Substitutions in an antibody Fv directed at a nickel-type superoxide dismutase maturation protease

The binder covers a surface made largely of β-strands, together with an adjoining loop, on the nickel-type superoxide dismutase maturation protease of Actinomycetota. All structures and effects described here come from computational prediction, not measurement.

Target sequence: MSRFGTVRVSGQSMAPTFNDGDWLLVWYSSRMQIRVGQLVVLRRPLDSRAEAASLFIKRIAGITGAFITVHGDNKDASTDSRQWGDIPREEIIGRVIGRYHRGKVSE

Starting Fv: VH: EVQLVESGGGLVQPGRSLRLSCTASGFTLSLYFMSWVRQAPGKGLEWVADIFNNELLNHTEYAESVKGRFTISRDDSKSIVYLQMNSLRTEDTALYYCTRDGVYILSRGKEGGDDPPVWGKGTTVTVSS VL: DIQMTQSPSSVSASVGDRVTITCRASQSVSFFLNWYQQKPGKAPKLLIYAASDRASGVPSRFSGSGSGTDFTLTISSLQPEDFASYFCQQTYSNPVTFGGGTKVEME

Predicted structure:
């Protein structure tokens, strides 16, 4: 089954699509149809011990069987498949529905 | 400081109604999903109801055990969440908690300002003849 | 509904002991598993979210592990303030459900 949730954007990897501090509505699901161009929520282990993981928002840039290529919309600020290579589809845990609140503008 | 303070509990007879209030402070209530969770004496915690934020038109969901009898609502201008409980039964006897849903902060790893779930101390509802 | 089975229901331990508490989900909850600490008369306090991520301000002696159906909370060296009850919660699917709790008490 699945559930709506909320997330806050940190960093610049999806700018200007989503900016630091933005609030997004997400749909968490163990099963979903995916397509190139969709915005997804990923959970990736940060090291091989699986004791640390992070949530990321990326755009699907390619799908090859059980693997996907993902990119942040801000290439210069994004760590993604350009560094990781293709990643297992299982790391997709949900999709972004949309932003419902803009973060405070940094000046 | 983020706080949730529940009120409105008490002793009521079966078949009667009671309204719980949850007063929120230290955060902008309208941005968050809110819930009620209860714990009957000697039992585990049971989710009761959710209410989503205004951008999702305050969509509500209910546990099957309370559907049709309980109504969750919110007044963001007053920073209050309500639980209207009608047709109360003895099995509704519990400590009722108000909760604020957590918000993950993406790409921060384990450090930084997560927005964790927040719970109140609860208010006791006793339904007894 | 996803049932959460928590064990043990209680444990007697001394300061300095390693304490291990487990939760098993009746079906996969991915990593959407929280651990709470609760003392009598107090609001539950989040310790671990996303199976393994410590909430802000939580001491490093608390760690969480697992994914899918089997999850563990470990207190590596019990301190006097750690005598309390502990609960797991799955947030993968509605209805959200909780483990039955584990009371950690002084031997």
């Amino acid at each position: 089954m699945s559930r709506f949730g909320t997330v806050r954007v940190s960093g610049q990897s999806m700018a200007p699509t989503f900016n630091d501090g933005d609030w997004l509505l997400v749909w968490y699901s163990s099963r979903m149809q995916i397509r190139v161009g969709q915005l997804v929520v990923l959970r990736r282990p940060l090291d091989s011990r699986a004791e640390a993981a992070s949530l990321f928002i990326k755009r699907i840039a390619g799908i090859t069987g059980a693997f996907i290529t993902v990119h942040g919309d801000n290439k210069d600020a994004s760590t993604d498949s350009r560094q990781w290579g293709d990643i297992p589809r299982e790391e997709i845990i949900g999709r972004v529905i949309g932003r419902y609140h803009r973060g405070k503008v940094s000046e | 400081e983020v706080q949730l303070v529940e009120s409105g509990g008490g002793l009521v007879q079966p078949g009667r109604s009671l309204r719980l209030s949850c007063t929120a402070s230290g955060f902008t209530l309208s941005l968050y999903f809110m819930s009620w969770v209860r714990q009957a004496p000697g039992k585990g915690l049971e989710w009761v109801a959710d209410i989503f934020n205004n951008e999702l038109l305050n969509h509500t969901e209910y546990a099957e055990s309370v559907k049709g009898r309980f109504t969750i609502s919110r007044d963001d201008s007053k920073s209050i969440v309500y639980l209207q409980m009608n047709s109360l039964r003895t099995e509704d006897t519990a400590l009722y908690y108000c909760t604020r849903d957590g918000v993950y902060i993406l790409s921060r790893g384990k450090e930084g300002g997560d927005d964790p779930p927040v719970w109140g101390k609860g208010t006791t509802v006793t339904v007894s003849s | 509904d996803i049932q959460m089975t928590q064990s043990p229901s209680s444990v007697s331990a001394s300061v300095g002991d390693r304490v291990t508490i487990t939760c098993r989900a009746s079906q996969s909850v991915s990593f959407f598993l929280n651990w709470y600490q609760q003392k009598p008369g107090k609001a539950p306090k989040l310790l671990i979210y996303a199976a393994s991520d410590r909430a802000s301000g939580v001491p490093s002696r608390f760690s969480g592990s697992g994914s899918g159906t089997d999850f563990t909370l470990t207190i590596s060296s019990l301190q006097p303030e750690d005598f309390a009850s502990y609960f797991c919660q799955q947030t993968y699917s509605n209805p959200v459900t909780f483990g039955g709790g584990t009371k950690v008490e002084m031997e």

Numbering is sequential along each chain and follows no antibody scheme. Binder residues are marked heavy or light. Each trial is compared with the working design, the best variant up to that point.

Trial 1 combines heavy L31M/V103S with light S93W. Heavy L31, in CDR-H1, lies against target W23 and H101; heavy V103, in CDR-H3, meets target T6, V7, R8 and W23; light S93, in CDR-L3, touches target M1. The variant ranks lower and is set aside. Methionine and tryptophan retain the old contacts, whereas serine hydrogen bonds to target T6 but leaves V7 and R8. Lost nonpolar packing is a plausible cause, although no substitution is isolated.

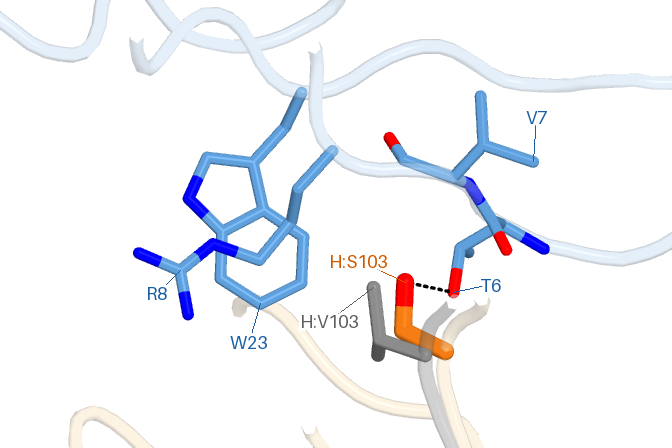
Heavy V103S beside target T6, V7, R8 and W23, with the old side chain gray, the new one orange and target residues blue. These views use one predicted model apiece and draw its polar contacts as dashes; the description keeps to bonds found in a majority of the models.

Trial 2 introduces heavy L56W/S107D. Heavy L56, in CDR-H2, rests on target L25, and heavy S107, in CDR-H3, shares a backbone hydrogen bond with target L55. The pair is predicted to be beneficial and enters the working design. Tryptophan additionally reaches target Y100. Aspartate keeps the backbone bond, contacts target F56, and hydrogen bonds to target S13 and the I57 backbone. Both the broader ring and the carboxylate, a good hydrogen bond acceptor, may contribute.

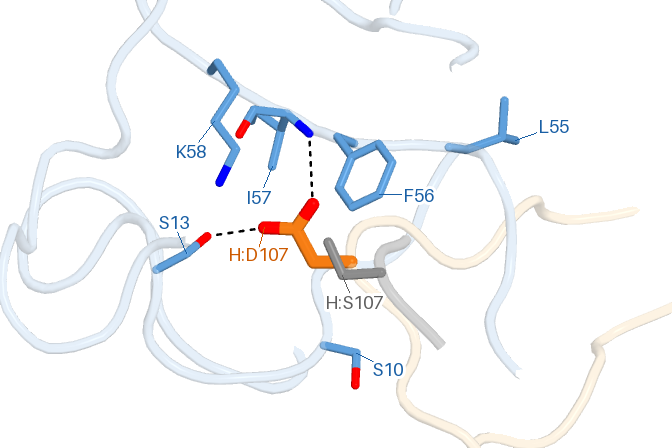
Heavy S107D with target S13, L55, F56 and I57.

Trial 3 tests heavy L31K/I105P/G109T. Heavy L31 contacts target W23 and H101 and bonds through its backbone to Y100. In CDR-H3, heavy I105 only grazes target R8, S10 and L55, and heavy G109 has no consistent partner. This variant ranks far lower and is dropped. No reliable binding arrangement emerges, so new contacts cannot be assigned. A charge among aromatic rings, or a constrained CDR-H3 backbone, could be responsible.

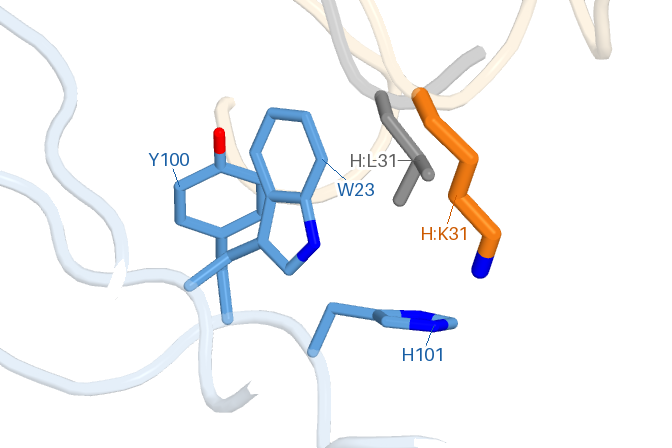
Heavy L31K, laid onto the earlier design's pose, with target W23, Y100 and H101.

Trial 4 joins heavy L31K/K110R to light F31S. Heavy L31 occupies the same aromatic patch, heavy K110 in CDR-H3 brushes target A52, and light F31 in CDR-L1 contacts target R43, L55 and I93. The set is predicted to be strongly deleterious and is not kept. Again the Fv cannot be placed with confidence. Suspicion falls on heavy L31K, shared with trial 3, though removing the light F31 ring may also matter.

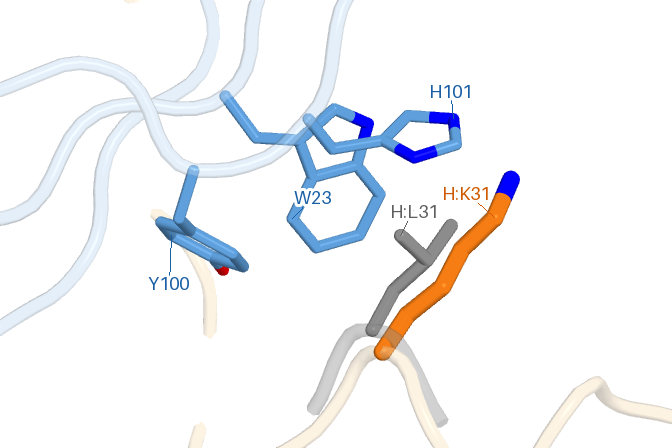
Heavy L31K with target W23, Y100 and H101.

Trial 5 pairs heavy L31W with light F31E, replacing the leucine on target W23 and H101 and the phenylalanine on target R43, L55 and I93. The result ranks far lower, leaving the working design unchanged. Tryptophan adds a hydrogen bond to target H101, and glutamate forms a salt bridge with target R43 but loses L55 and I93. Some CDR-H3 contacts also disappear. The new polar bonds apparently fail to offset lost packing or added bulk.

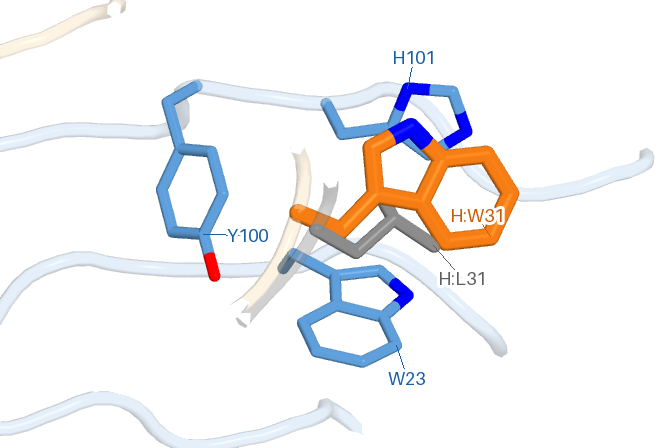
Heavy L31W with target W23, Y100 and H101.

Trial 6 makes heavy D107G alone, removing the aspartate that engages target S13, L55, F56 and I57. The substitution is predicted to be deleterious, so aspartate stays. Glycine preserves only the backbone bond to target L55. This supports a role for the aspartate side chain, although glycine's flexibility may add to the cost.

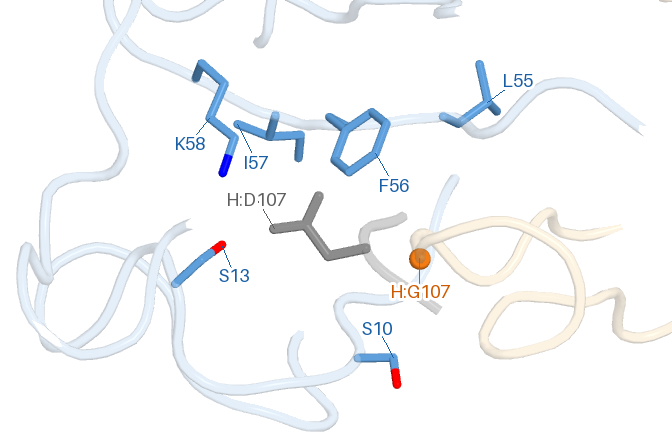
Heavy D107G with target S13, L55, F56 and I57.

Trial 7 places heavy D114Y at a CDR-H3 position without persistent target contact. It ranks higher and is carried forward. Tyrosine finds no steady partner either, and contacts elsewhere with target T6 and Y100 are lost. The contacts do not explain the gain.

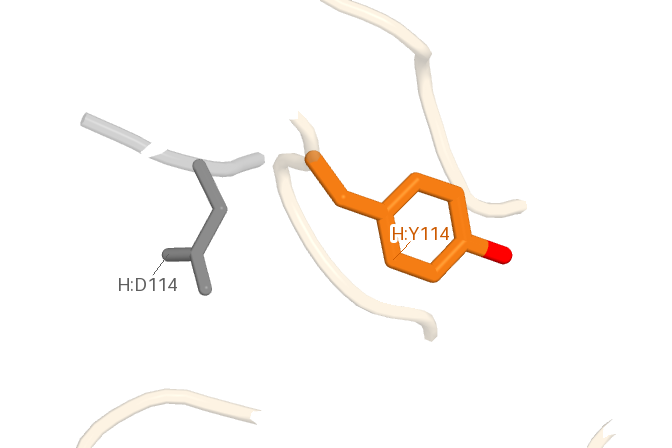
Heavy D114Y, with no target residue close enough to draw.

Trial 8 examines light A55T in CDR-L2, where alanine makes no lasting contact with the target. The ranking is about the same, and alanine is retained. Threonine likewise stays unengaged, which probably accounts for the tolerance.

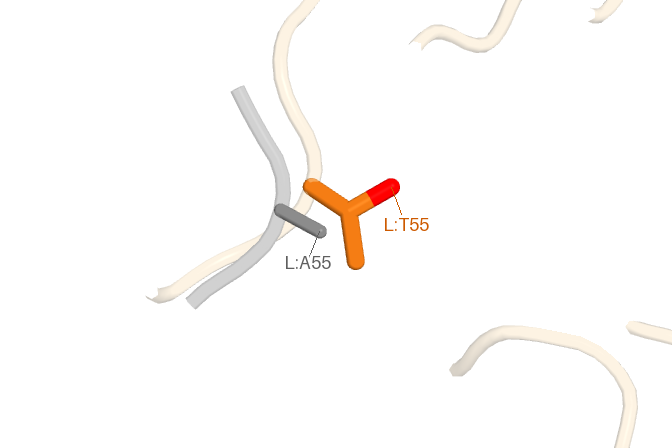
Light A55T, with no target residue close enough to draw.

Trial 9 combines heavy Y32S/L57R with light F31L. Heavy Y32, in CDR-H1, leans on target W23; heavy L57, in CDR-H2, has no regular partner; light F31 now rests on target R43. The combination ranks lower and is discarded. Leucine maintains the contact with target R43 and arginine gains none, while serine loses target W23. That missing aromatic contact is the most visible candidate for the decline.

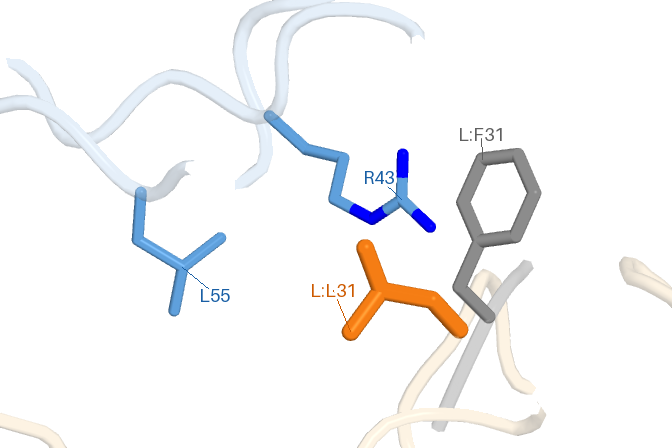
Light F31L with target R43 and L55.

Trial 10 introduces heavy G102L in CDR-H3, where glycine only skims target T6. The predicted effect is deleterious, and glycine remains. Leucine makes no stable target contact, though the light chain gains some packing. The contacts offer no clear reason; the loop may need glycine's small size or backbone freedom.

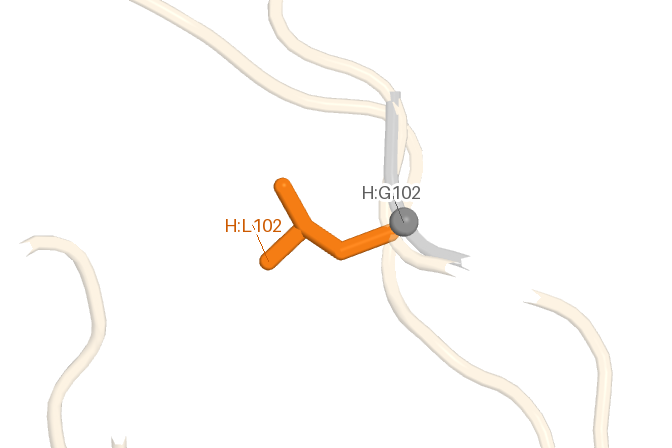
Heavy G102L, with no target residue close enough to draw.

Trial 11 tests heavy Y32F/D115T. The tyrosine contacts target W23, and the CDR-H3 aspartate lies at the edge of target R8. The pair is predicted to be neutral and is not adopted. Phenylalanine still meets target W23, while threonine has no steady partner. Together with trial 9, this suggests that the ring at heavy 32 matters more than its hydroxyl.

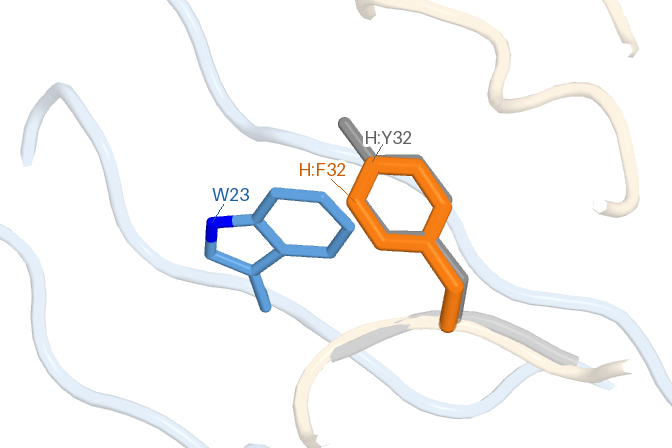
Heavy Y32F with target W23.

Trial 12 pairs heavy F33L in CDR-H1 with light D53P in CDR-L2. The phenylalanine covers target F4, G5, T6 and L25; the aspartate forms a salt bridge with target R43, touches A52 and bonds to the A53 backbone. The ranking is essentially unchanged, and the working design stands. Leucine retains only target F4, and proline only target A52. Heavy F52 and W56 pick up packing, which may compensate.

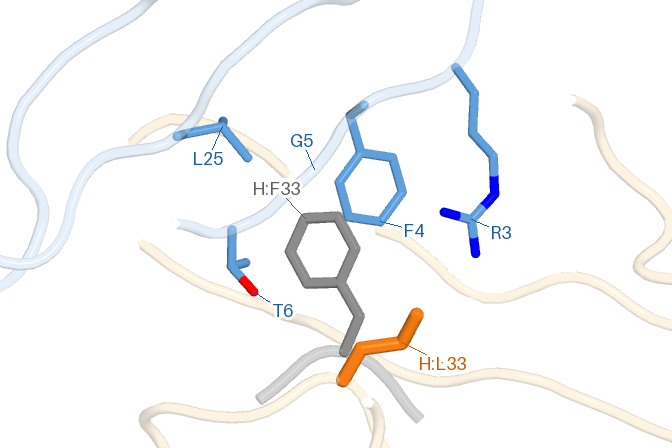
Heavy F33L with target F4, G5, T6 and L25.

Trial 13 combines heavy Y104W/L106D with light D53R. In CDR-H3, heavy Y104 touches target L55, and heavy L106 sits among target V7, V41, L55 and I57. Both pair with the target backbone at R8, the leucine also at S10. Light D53 holds its salt bridge to target R43. The variant ranks far lower and is rejected. The Fv shifts: tryptophan only grazes target L25, and neither aspartate nor arginine keeps a steady contact. A charge in the hydrophobic site is a likely cause, perhaps compounded by repulsion between light R53 and target R43.

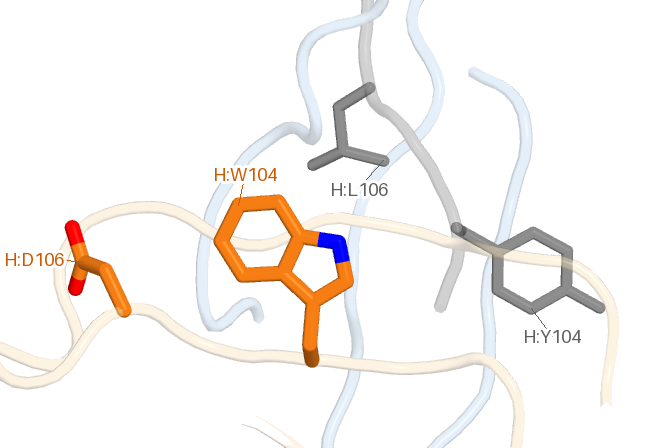
Heavy Y104W/L106D, with the old binder laid onto the new pose and no target residue close enough to draw.

Trial 14 joins heavy Y104H to light F32V/S93L. Heavy Y104 engages target R8 and L55, light F32 in CDR-L1 contacts target Y28 and I93, and light S93 touches target M1. This set ranks far higher and becomes the working design. Histidine preserves the tyrosine's contacts, valine only brushes target I93, and leucine spreads across target M1, S2 and S29. Heavy K110 also gains target D47 and S48, and heavy W56 regains target Y100. Wider packing by leucine, or settling permitted by the smaller side chains, may be responsible; the contributions cannot be separated.

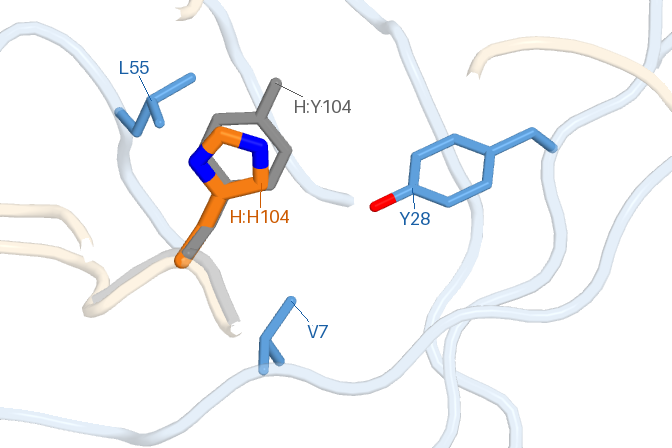
Heavy Y104H with target V7, Y28 and L55.

The best design overall carries heavy L56W/Y104H/S107D/D114Y and light F32V/S93L. It ranks far higher than the start, and its interface is predicted with confidence.

Final Fv: VH: EVQLVESGGGLVQPGRSLRLSCTASGFTLSLYFMSWVRQAPGKGLEWVADIFNNEWLNHTEYAESVKGRFTISRDDSKSIVYLQMNSLRTEDTALYYCTRDGVHILDRGKEGGYDPPVWGKGTTVTVSS VL: DIQMTQSPSSVSASVGDRVTITCRASQSVSFVLNWYQQKPGKAPKLLIYAASDRASGVPSRFSGSGSGTDFTLTISSLQPEDFASYFCQQTYLNPVTFGGGTKVEME

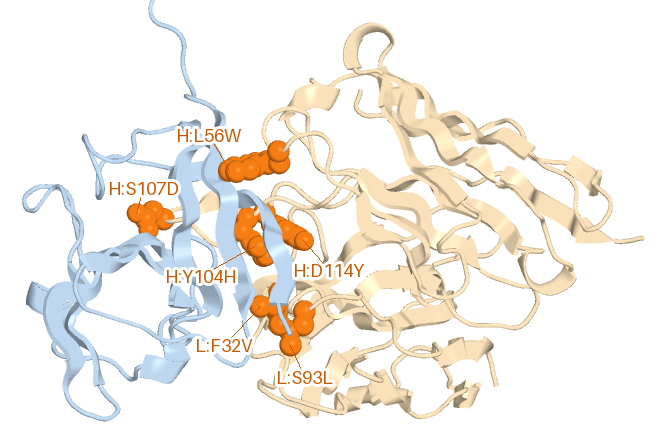
The whole final complex, with the target pale blue, the binder pale orange and side chains that differ from the start as orange spheres.

The predictions favor a CDR-H3 whose backbone pairs with target R8, S10 and L55, with nonpolar side chains at heavy 103 and 106 and an aspartate at heavy 107 reaching target S13 and I57. Around target W23, L25 and Y100, they favor leucine at heavy 31, an aromatic ring at heavy 32 and possibly tryptophan at heavy 56. Heavy D101 and light D53 form salt bridges with target R3 and R43, although the former is untested and the latter appears replaceable. Histidine at heavy 104, valine at light 32 and leucine at light 93 are favored as a group, and tyrosine at heavy 114 for reasons that remain unclear. Single substitutions argue against leucine at heavy 102 and glycine at heavy 107. Less directly, the combined trials argue against lysine at heavy 31, a charge at heavy 106 and loss of the aromatic ring at light 31.